Biochemist: The target is an HTH arsR-type domain-containing protein, with this sequence: MSSTESPDLTRMRQSADEAGRLLKALGNPDRLLLLCLLSQGESHVGGLEERLGIGQPTLSQQLGVLRREGLVETRKDGKQVYYRISSPQALAVIQTLYRLYCAEDGQ

The starting minibinder is: SKKEPEAMMKAVIKAAIRKEFEKILEAGNGLLAKLLSGMSEKQRDALADEFAQIFVEEAKANQ

Structural biologist: Every structure and binding outcome here comes from prediction, not measurement.

Biochemist: What happens with the binder swaps I13V and F55Y? I13, in helix 1, touches target S15; F55, in helix 3, touches target E18, A19, L22 and Q89.

Structural biologist: The variant ranks lower, so the parent sequence stays. V13 adds target A16, but Y55 loses L22. That lost hydrophobic contact may matter, though the swaps' effects cannot be separated.

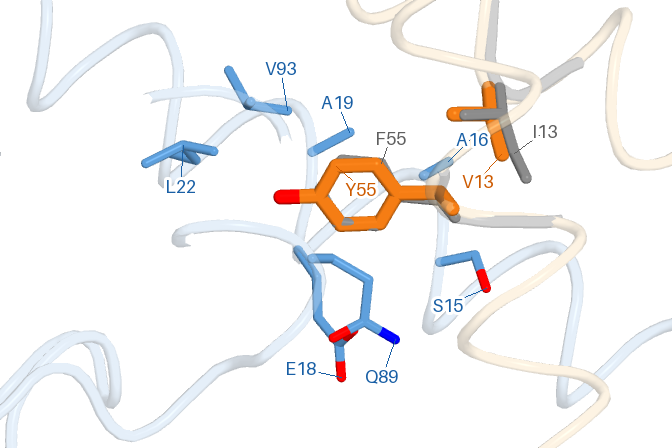
F55Y and I13V near target S15, A16 and L22, with old side chains gray, new ones orange and target residues blue. Throughout, dashed lines are the polar contacts of just the one model drawn; the text follows the consensus of the predictions, so the two can differ.

Biochemist: And I13T, G30N and L32I? I13 meets target S15, loop residue G30 grazes target P29, and binder L32, in helix 2, contacts target L26 and L97.

Structural biologist: The predicted effect is negative. T13 hydrogen-bonds to target S15, N30 does so to the backbone of target G27, and I32 adds target L32. Binder I24 loses target L23, however, and the polar gains may not repay that.

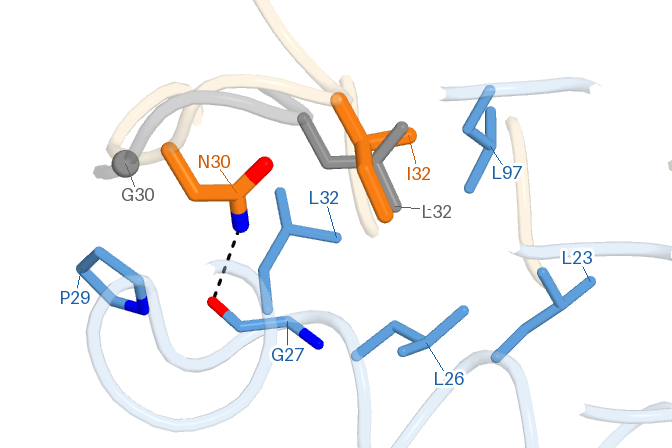
L32I and G30N near target L26, G27, P29 and L97.

Biochemist: What about V12L, I13M, I24M and E58R? The helix 1 residues touch target M12, S15, and L23 with G27, respectively. E58, in helix 3, contacts target Q89 near the like-charged E18.

Structural biologist: It ranks far lower. No reliable binding pose emerges, so the cause is unclear, but removing a charge repulsion does not rescue this combination.

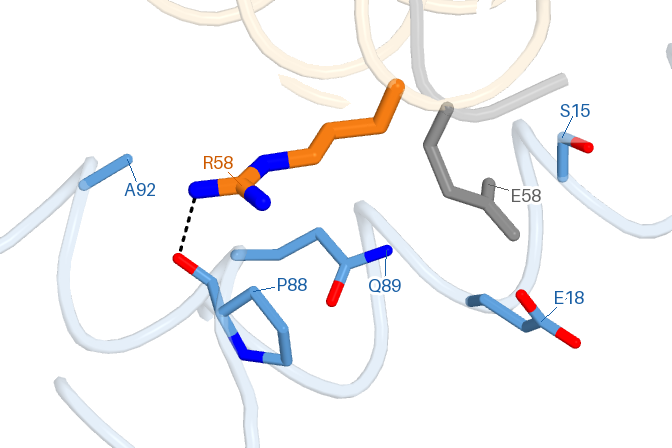
E58R near target E18 and Q89.

Biochemist: Take V12I, I24L and F51I. V12 touches target M12, I24 meets target L23 and G27, and F51, in helix 3, spans target L23, V93, T96 and L97.

Structural biologist: Predicted affinity increases, and this becomes the parent sequence. I12 keeps target M12, L24 only brushes its partners, and I51 retains just V93. Fewer contacts don't explain a gain; perhaps the smaller isoleucine lets the helices settle better.

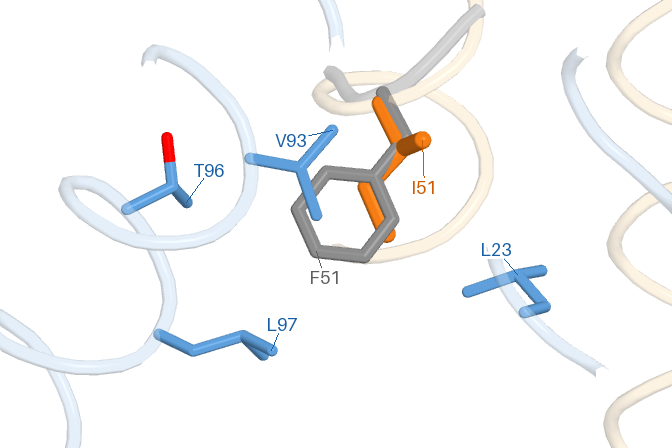
F51I near target L23, V93, T96 and L97.

Biochemist: How do I17V and L35M fare? I17, in helix 1, contacts target A19 and L23; L35, in helix 2, scarcely reaches target L97.

Structural biologist: The modelled interface improves, and both carry forward. V17 keeps target L23, M35 reaches target L100 and Y101, and binder E50 gains a hydrogen bond to target T96. Methionine's longer, flexible chain plausibly suits that hydrophobic patch, though V17 may contribute.

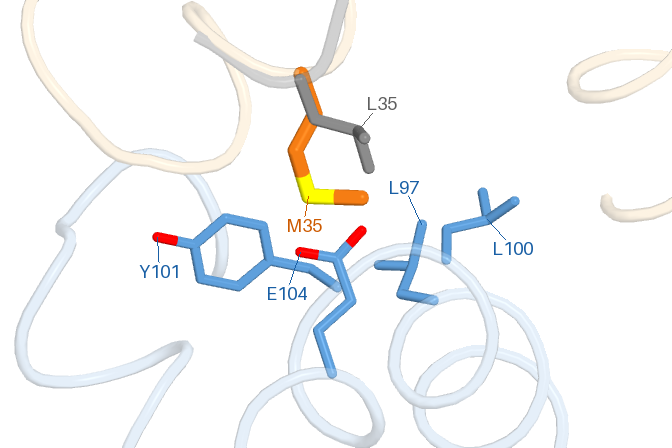
L35M near target L97, L100 and Y101.

Biochemist: And M9L, L31Y and F55W? M9, in helix 1, touches target M12; L31, in helix 2, meets target L32 and Y101; F55 covers target E18, A19, L22 and Q89.

Structural biologist: This is a much poorer predicted binder. L9 keeps target M12, Y31 trades Y101 for P29, and W55 gains A90 and V93 but loses L22. Binder L32 loses target L97, and E50 its hydrogen bond. The bigger rings may displace neighbouring contacts.

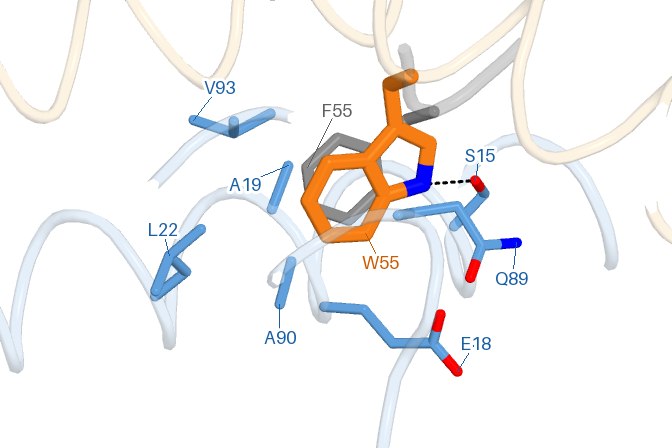
F55W near target L22, A90 and V93.

Biochemist: What of A27G, M35F and E58F? Binder A27, in helix 1, has no stable target contact. M35 touches target L100 and Y101, and E58 touches target P88 and Q89.

Structural biologist: Predicted affinity is essentially unchanged, and the parent sequence stays. G27 makes no lasting contact, F58 keeps the same partners, and F35 adds target L97. Binder L31 loses target Y101 and I54 loses Q89, so gains and losses may cancel.

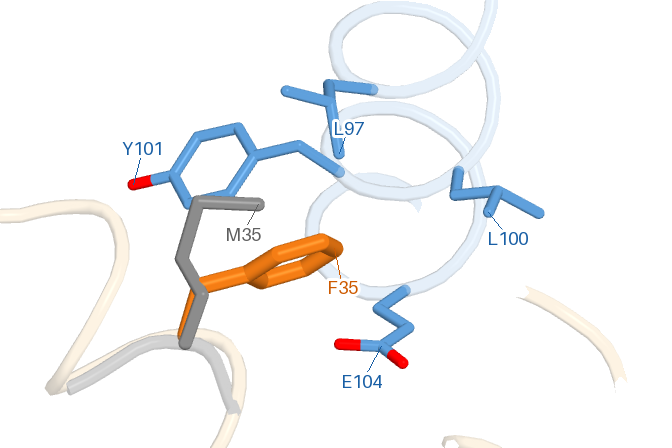
M35F near target L97, L100 and Y101.

Biochemist: Consider E50L and I54L, both in helix 3. E50 hydrogen-bonds to target T96 and forms a salt bridge with R99; I54 sits against target Q89, A92 and V93.

Structural biologist: The modelled interface deteriorates sharply. L50 merely grazes target T96, and L54 keeps only A92. Leucine cannot replace glutamate's polar bonds, and its branching probably fits this surface less well than isoleucine's.

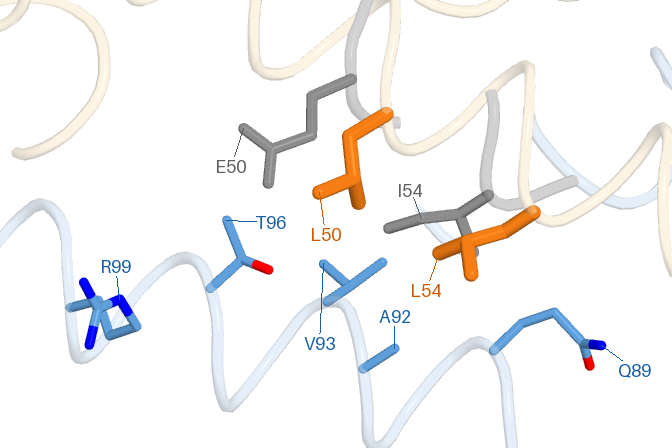
I54L and E50L near target A92, V93, T96 and R99.

Biochemist: What about I13A, L31I and I54V? I13 touches target S15 and A16, L31 target L32 and Y101, and I54 target Q89, A92 and V93.

Structural biologist: The predicted effect is strongly negative. The binder's placement is uncertain, but shortening two side chains and reshaping another could loosen the packing on all three helices.

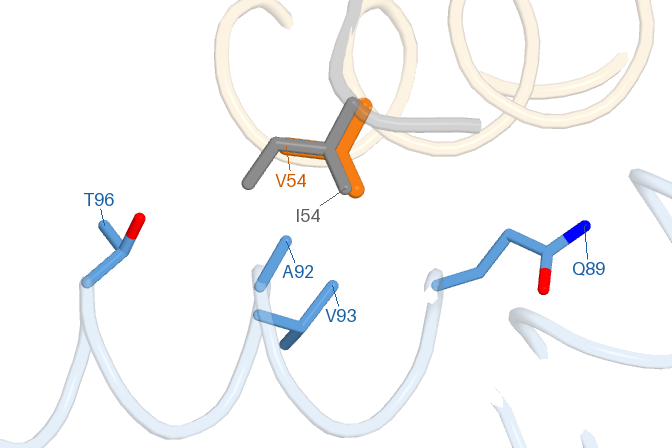
I54V near target Q89, A92 and V93.

Biochemist: And F21A with G30N? F21, in helix 1, rests on target L23, while G30 skims target G27 and P29.

Structural biologist: The variant ranks far lower. N30 contacts target G27, but A21 has no steady partner. Binder E20 loses target G20, L31 loses Y101, and E50 loses its hydrogen bond. Removing the ring probably leaves a hydrophobic gap, though N30 may also cost something.

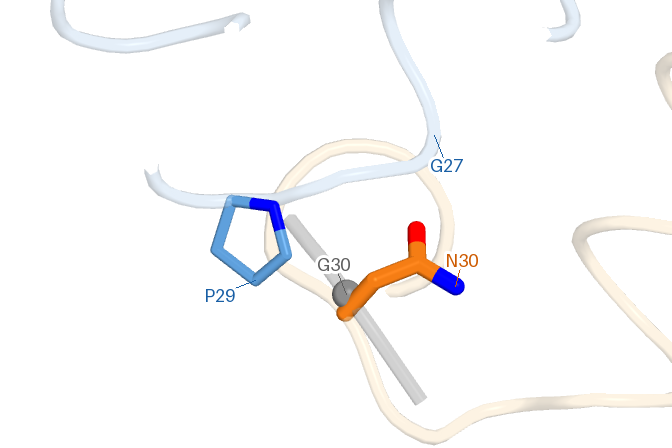
G30N near target G27 and P29.

Biochemist: How about I13V, N29D, F55Y and E58V? I13 meets target S15 and A16, and loop residue N29 has no regular partner. F55 touches target E18, A19, L22 and Q89; E58 touches target P88 and Q89.

Structural biologist: This is a better predicted binder and becomes the parent sequence. V13 keeps target S15, D29 stays uninvolved, Y55 contacts S15, A19 and Q89, and V58 keeps Q89. I13V and F55Y ranked lower together earlier, so context appears to matter. Removing the negative charge near target E18 might help, but no swap is isolated.

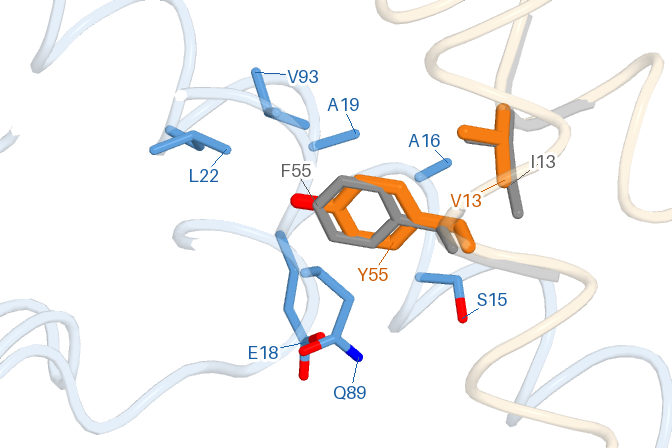
F55Y and I13V near target S15, A19 and Q89.

Biochemist: Take F21A, L32I and A59S. F21 contacts target L23, binder L32 contacts target L26 and L97, and A59, in helix 3, brushes target R11.

Structural biologist: Predicted affinity decreases steeply. A21 hardly reaches target L23, I32 loses L97, and binder E50 loses its salt bridge. S59 hydrogen-bonds to target Q89, which apparently cannot offset those losses.

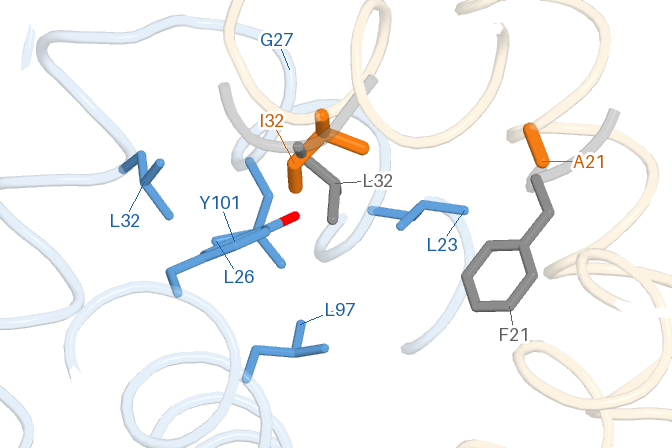
L32I and F21A near target L23, L26 and L97.

Biochemist: What happens with M9R, F21K, L31G and I54L? M9 touches target M12, F21 target L23, L31 target L32 and Y101, and I54 target Q89, A92 and V93.

Structural biologist: It ranks much lower. R9 keeps target M12 but puts positive charge near R11. K21 has no stable contact, G31 only skims the target, and L54 again holds just A92. Repulsion and lost hydrophobic packing probably compound each other.

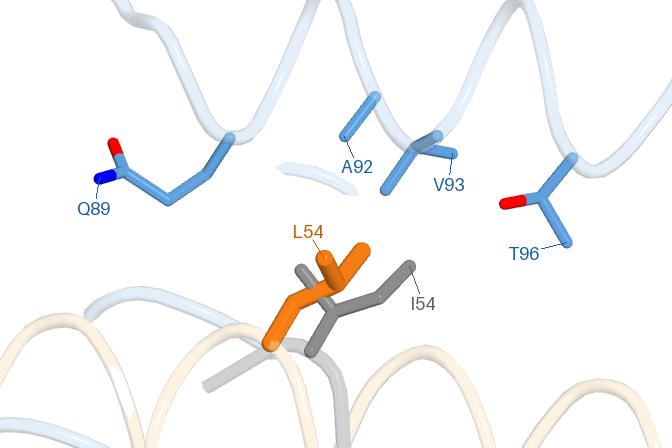
I54L near target Q89, A92 and V93.

Biochemist: And E20R with M35L? E20, in helix 1, lies against target G20 and L23; M35 touches target Y101.

Structural biologist: The modelled interface deteriorates greatly. R20 contacts target L23 and K24, while L35 loses Y101 and only grazes L97. Arginine beside a lysine may be unfavourable, and leucine seems to lack methionine's reach.

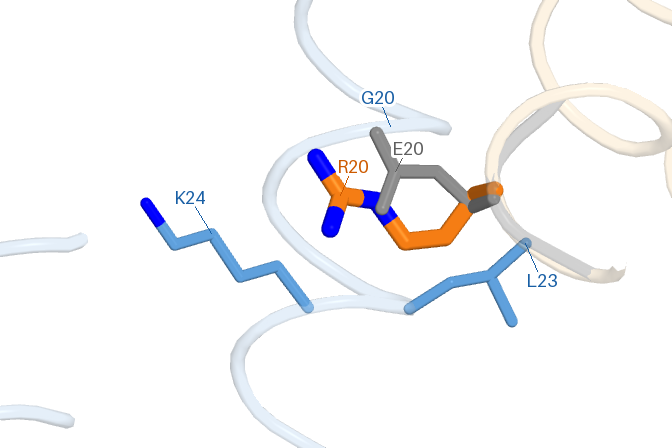
E20R near target G20, L23 and K24.

Biochemist: What about M9L, E20K and Y55V? M9 meets target M12, E20 target G20 and L23, and Y55 target S15, A19 and Q89.

Structural biologist: It is a far poorer predicted binder, with no dependable pose to inspect. Valine may be too small to replace the ring, and lysine again brings positive charge towards target K24.

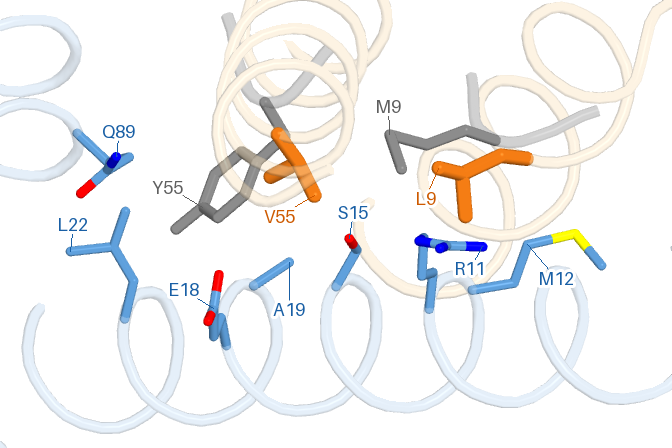
Y55V and M9L near target M12, S15, A19 and Q89.

Biochemist: Consider M8W, V17S, L32V and I51V. M8, in helix 1, touches target M12, and V17 brushes target A19. Binder L32 contacts target L26 and L97, and I51 contacts target V93.

Structural biologist: Predicted affinity decreases drastically. The complex is too uncertain to assign contacts. Three swaps remove hydrophobic bulk and one adds a large ring; any could disturb the fit.

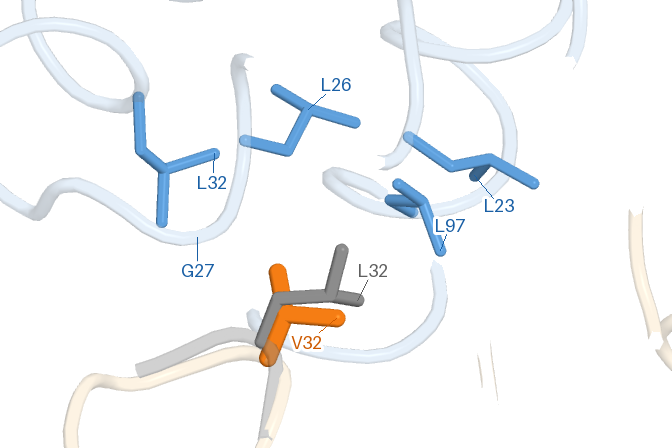
Binder L32V near target L26 and L97.

Biochemist: How do M35L, Y55F and V58P fare? M35 touches target Y101, Y55 target S15, A19 and Q89, and V58 target Q89.

Structural biologist: The predicted effect is large and negative. F55 regains target E18 and L22, but L35 only skims L97 and Y101, and P58 has no steady contact. Proline may distort helix 3, and leucine at 35 again seems to fall short.

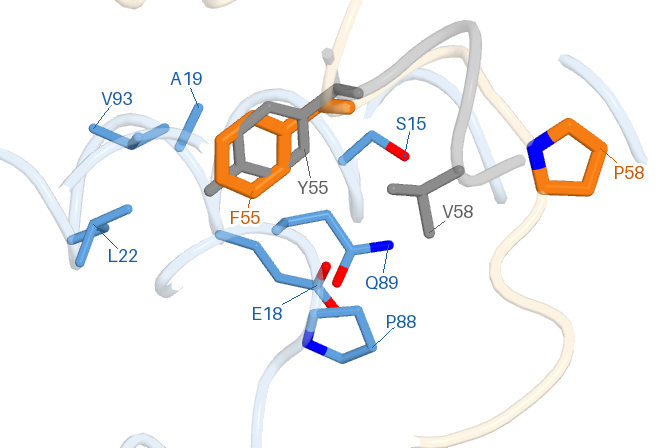
Y55F and V58P near target E18, L22 and Q89.

Biochemist: And I51S with I54Q? I51 sits on target V93, and I54 on target Q89, A92 and V93.

Structural biologist: The variant ranks far lower and yields no trustworthy pose. Both swaps put polar groups against a largely nonpolar patch, which probably weakens helix 3's hold.

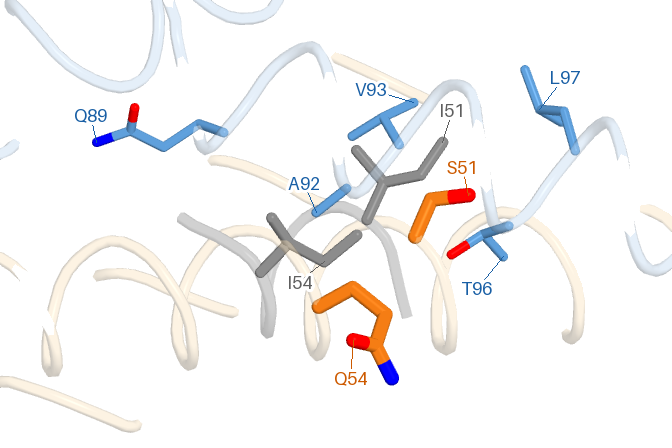
I54Q and I51S near target A92 and V93.

Biochemist: What of P5E, I51E and V58I? P5, in helix 1, grazes target M12, I51 contacts target V93, and V58 contacts target Q89.

Structural biologist: The modelled interface deteriorates severely, and no pose is convincing. Burying glutamate against target V93 is the likeliest cause, though the other swaps may contribute.

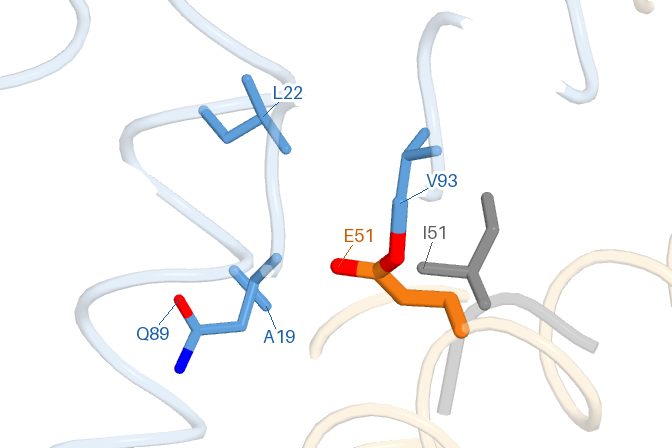
I51E near target L22 and V93.

Biochemist: Which design is best overall?

Structural biologist: The one carrying V12I, I13V, I17V, I24L, N29D, L35M, F51I, F55Y and E58V. It ranks far higher than the start, with a confidently predicted interface.

Its sequence is: SKKEPEAMMKAIVKAAVRKEFEKLLEAGDGLLAKMLSGMSEKQRDALADEIAQIYVEVAKANQ

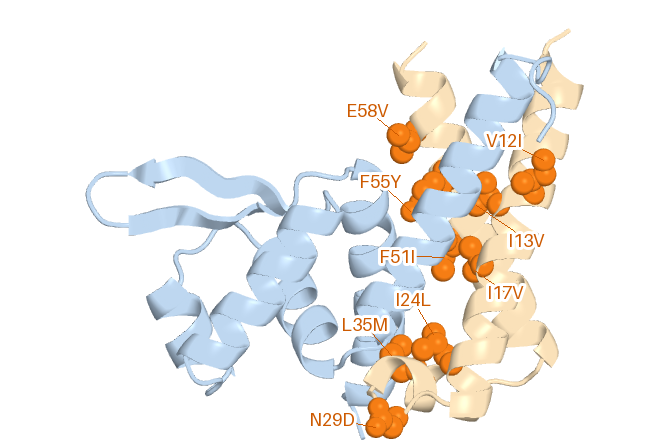
The final complex, with the target pale blue, the binder pale orange and side chains that differ from the start as orange spheres.

Biochemist: So what does this target want from a binder?

Structural biologist: The predictions favor hydrophobic packing from all three helices, although swaps always come in groups, so individual preferences are inferences. In helix 1, M8, M9 and I12 surround target M12, while E20 and the ring of F21 cover target L23. In helix 2, leucines at 31 and 32 meet target L32, Y101, L26 and L97. Position 35 seems to need the reach of methionine, or perhaps phenylalanine, towards target Y101.

In helix 3, the predictions favor L47 against target L97 and L100, isoleucines at 51 and 54 against target V93, and E50 paired with target R99. Position 55 suits tyrosine or phenylalanine, depending on context, and uncharged valine works at 58.

They disfavor polar residues at 51 and 54, leucine at 35 or 54, loss of the ring at 21, positive charge at 9 or 20, tryptophan or valine at 55, and proline at 58. A new hydrogen bond at the edge does not appear to repay lost hydrophobic packing.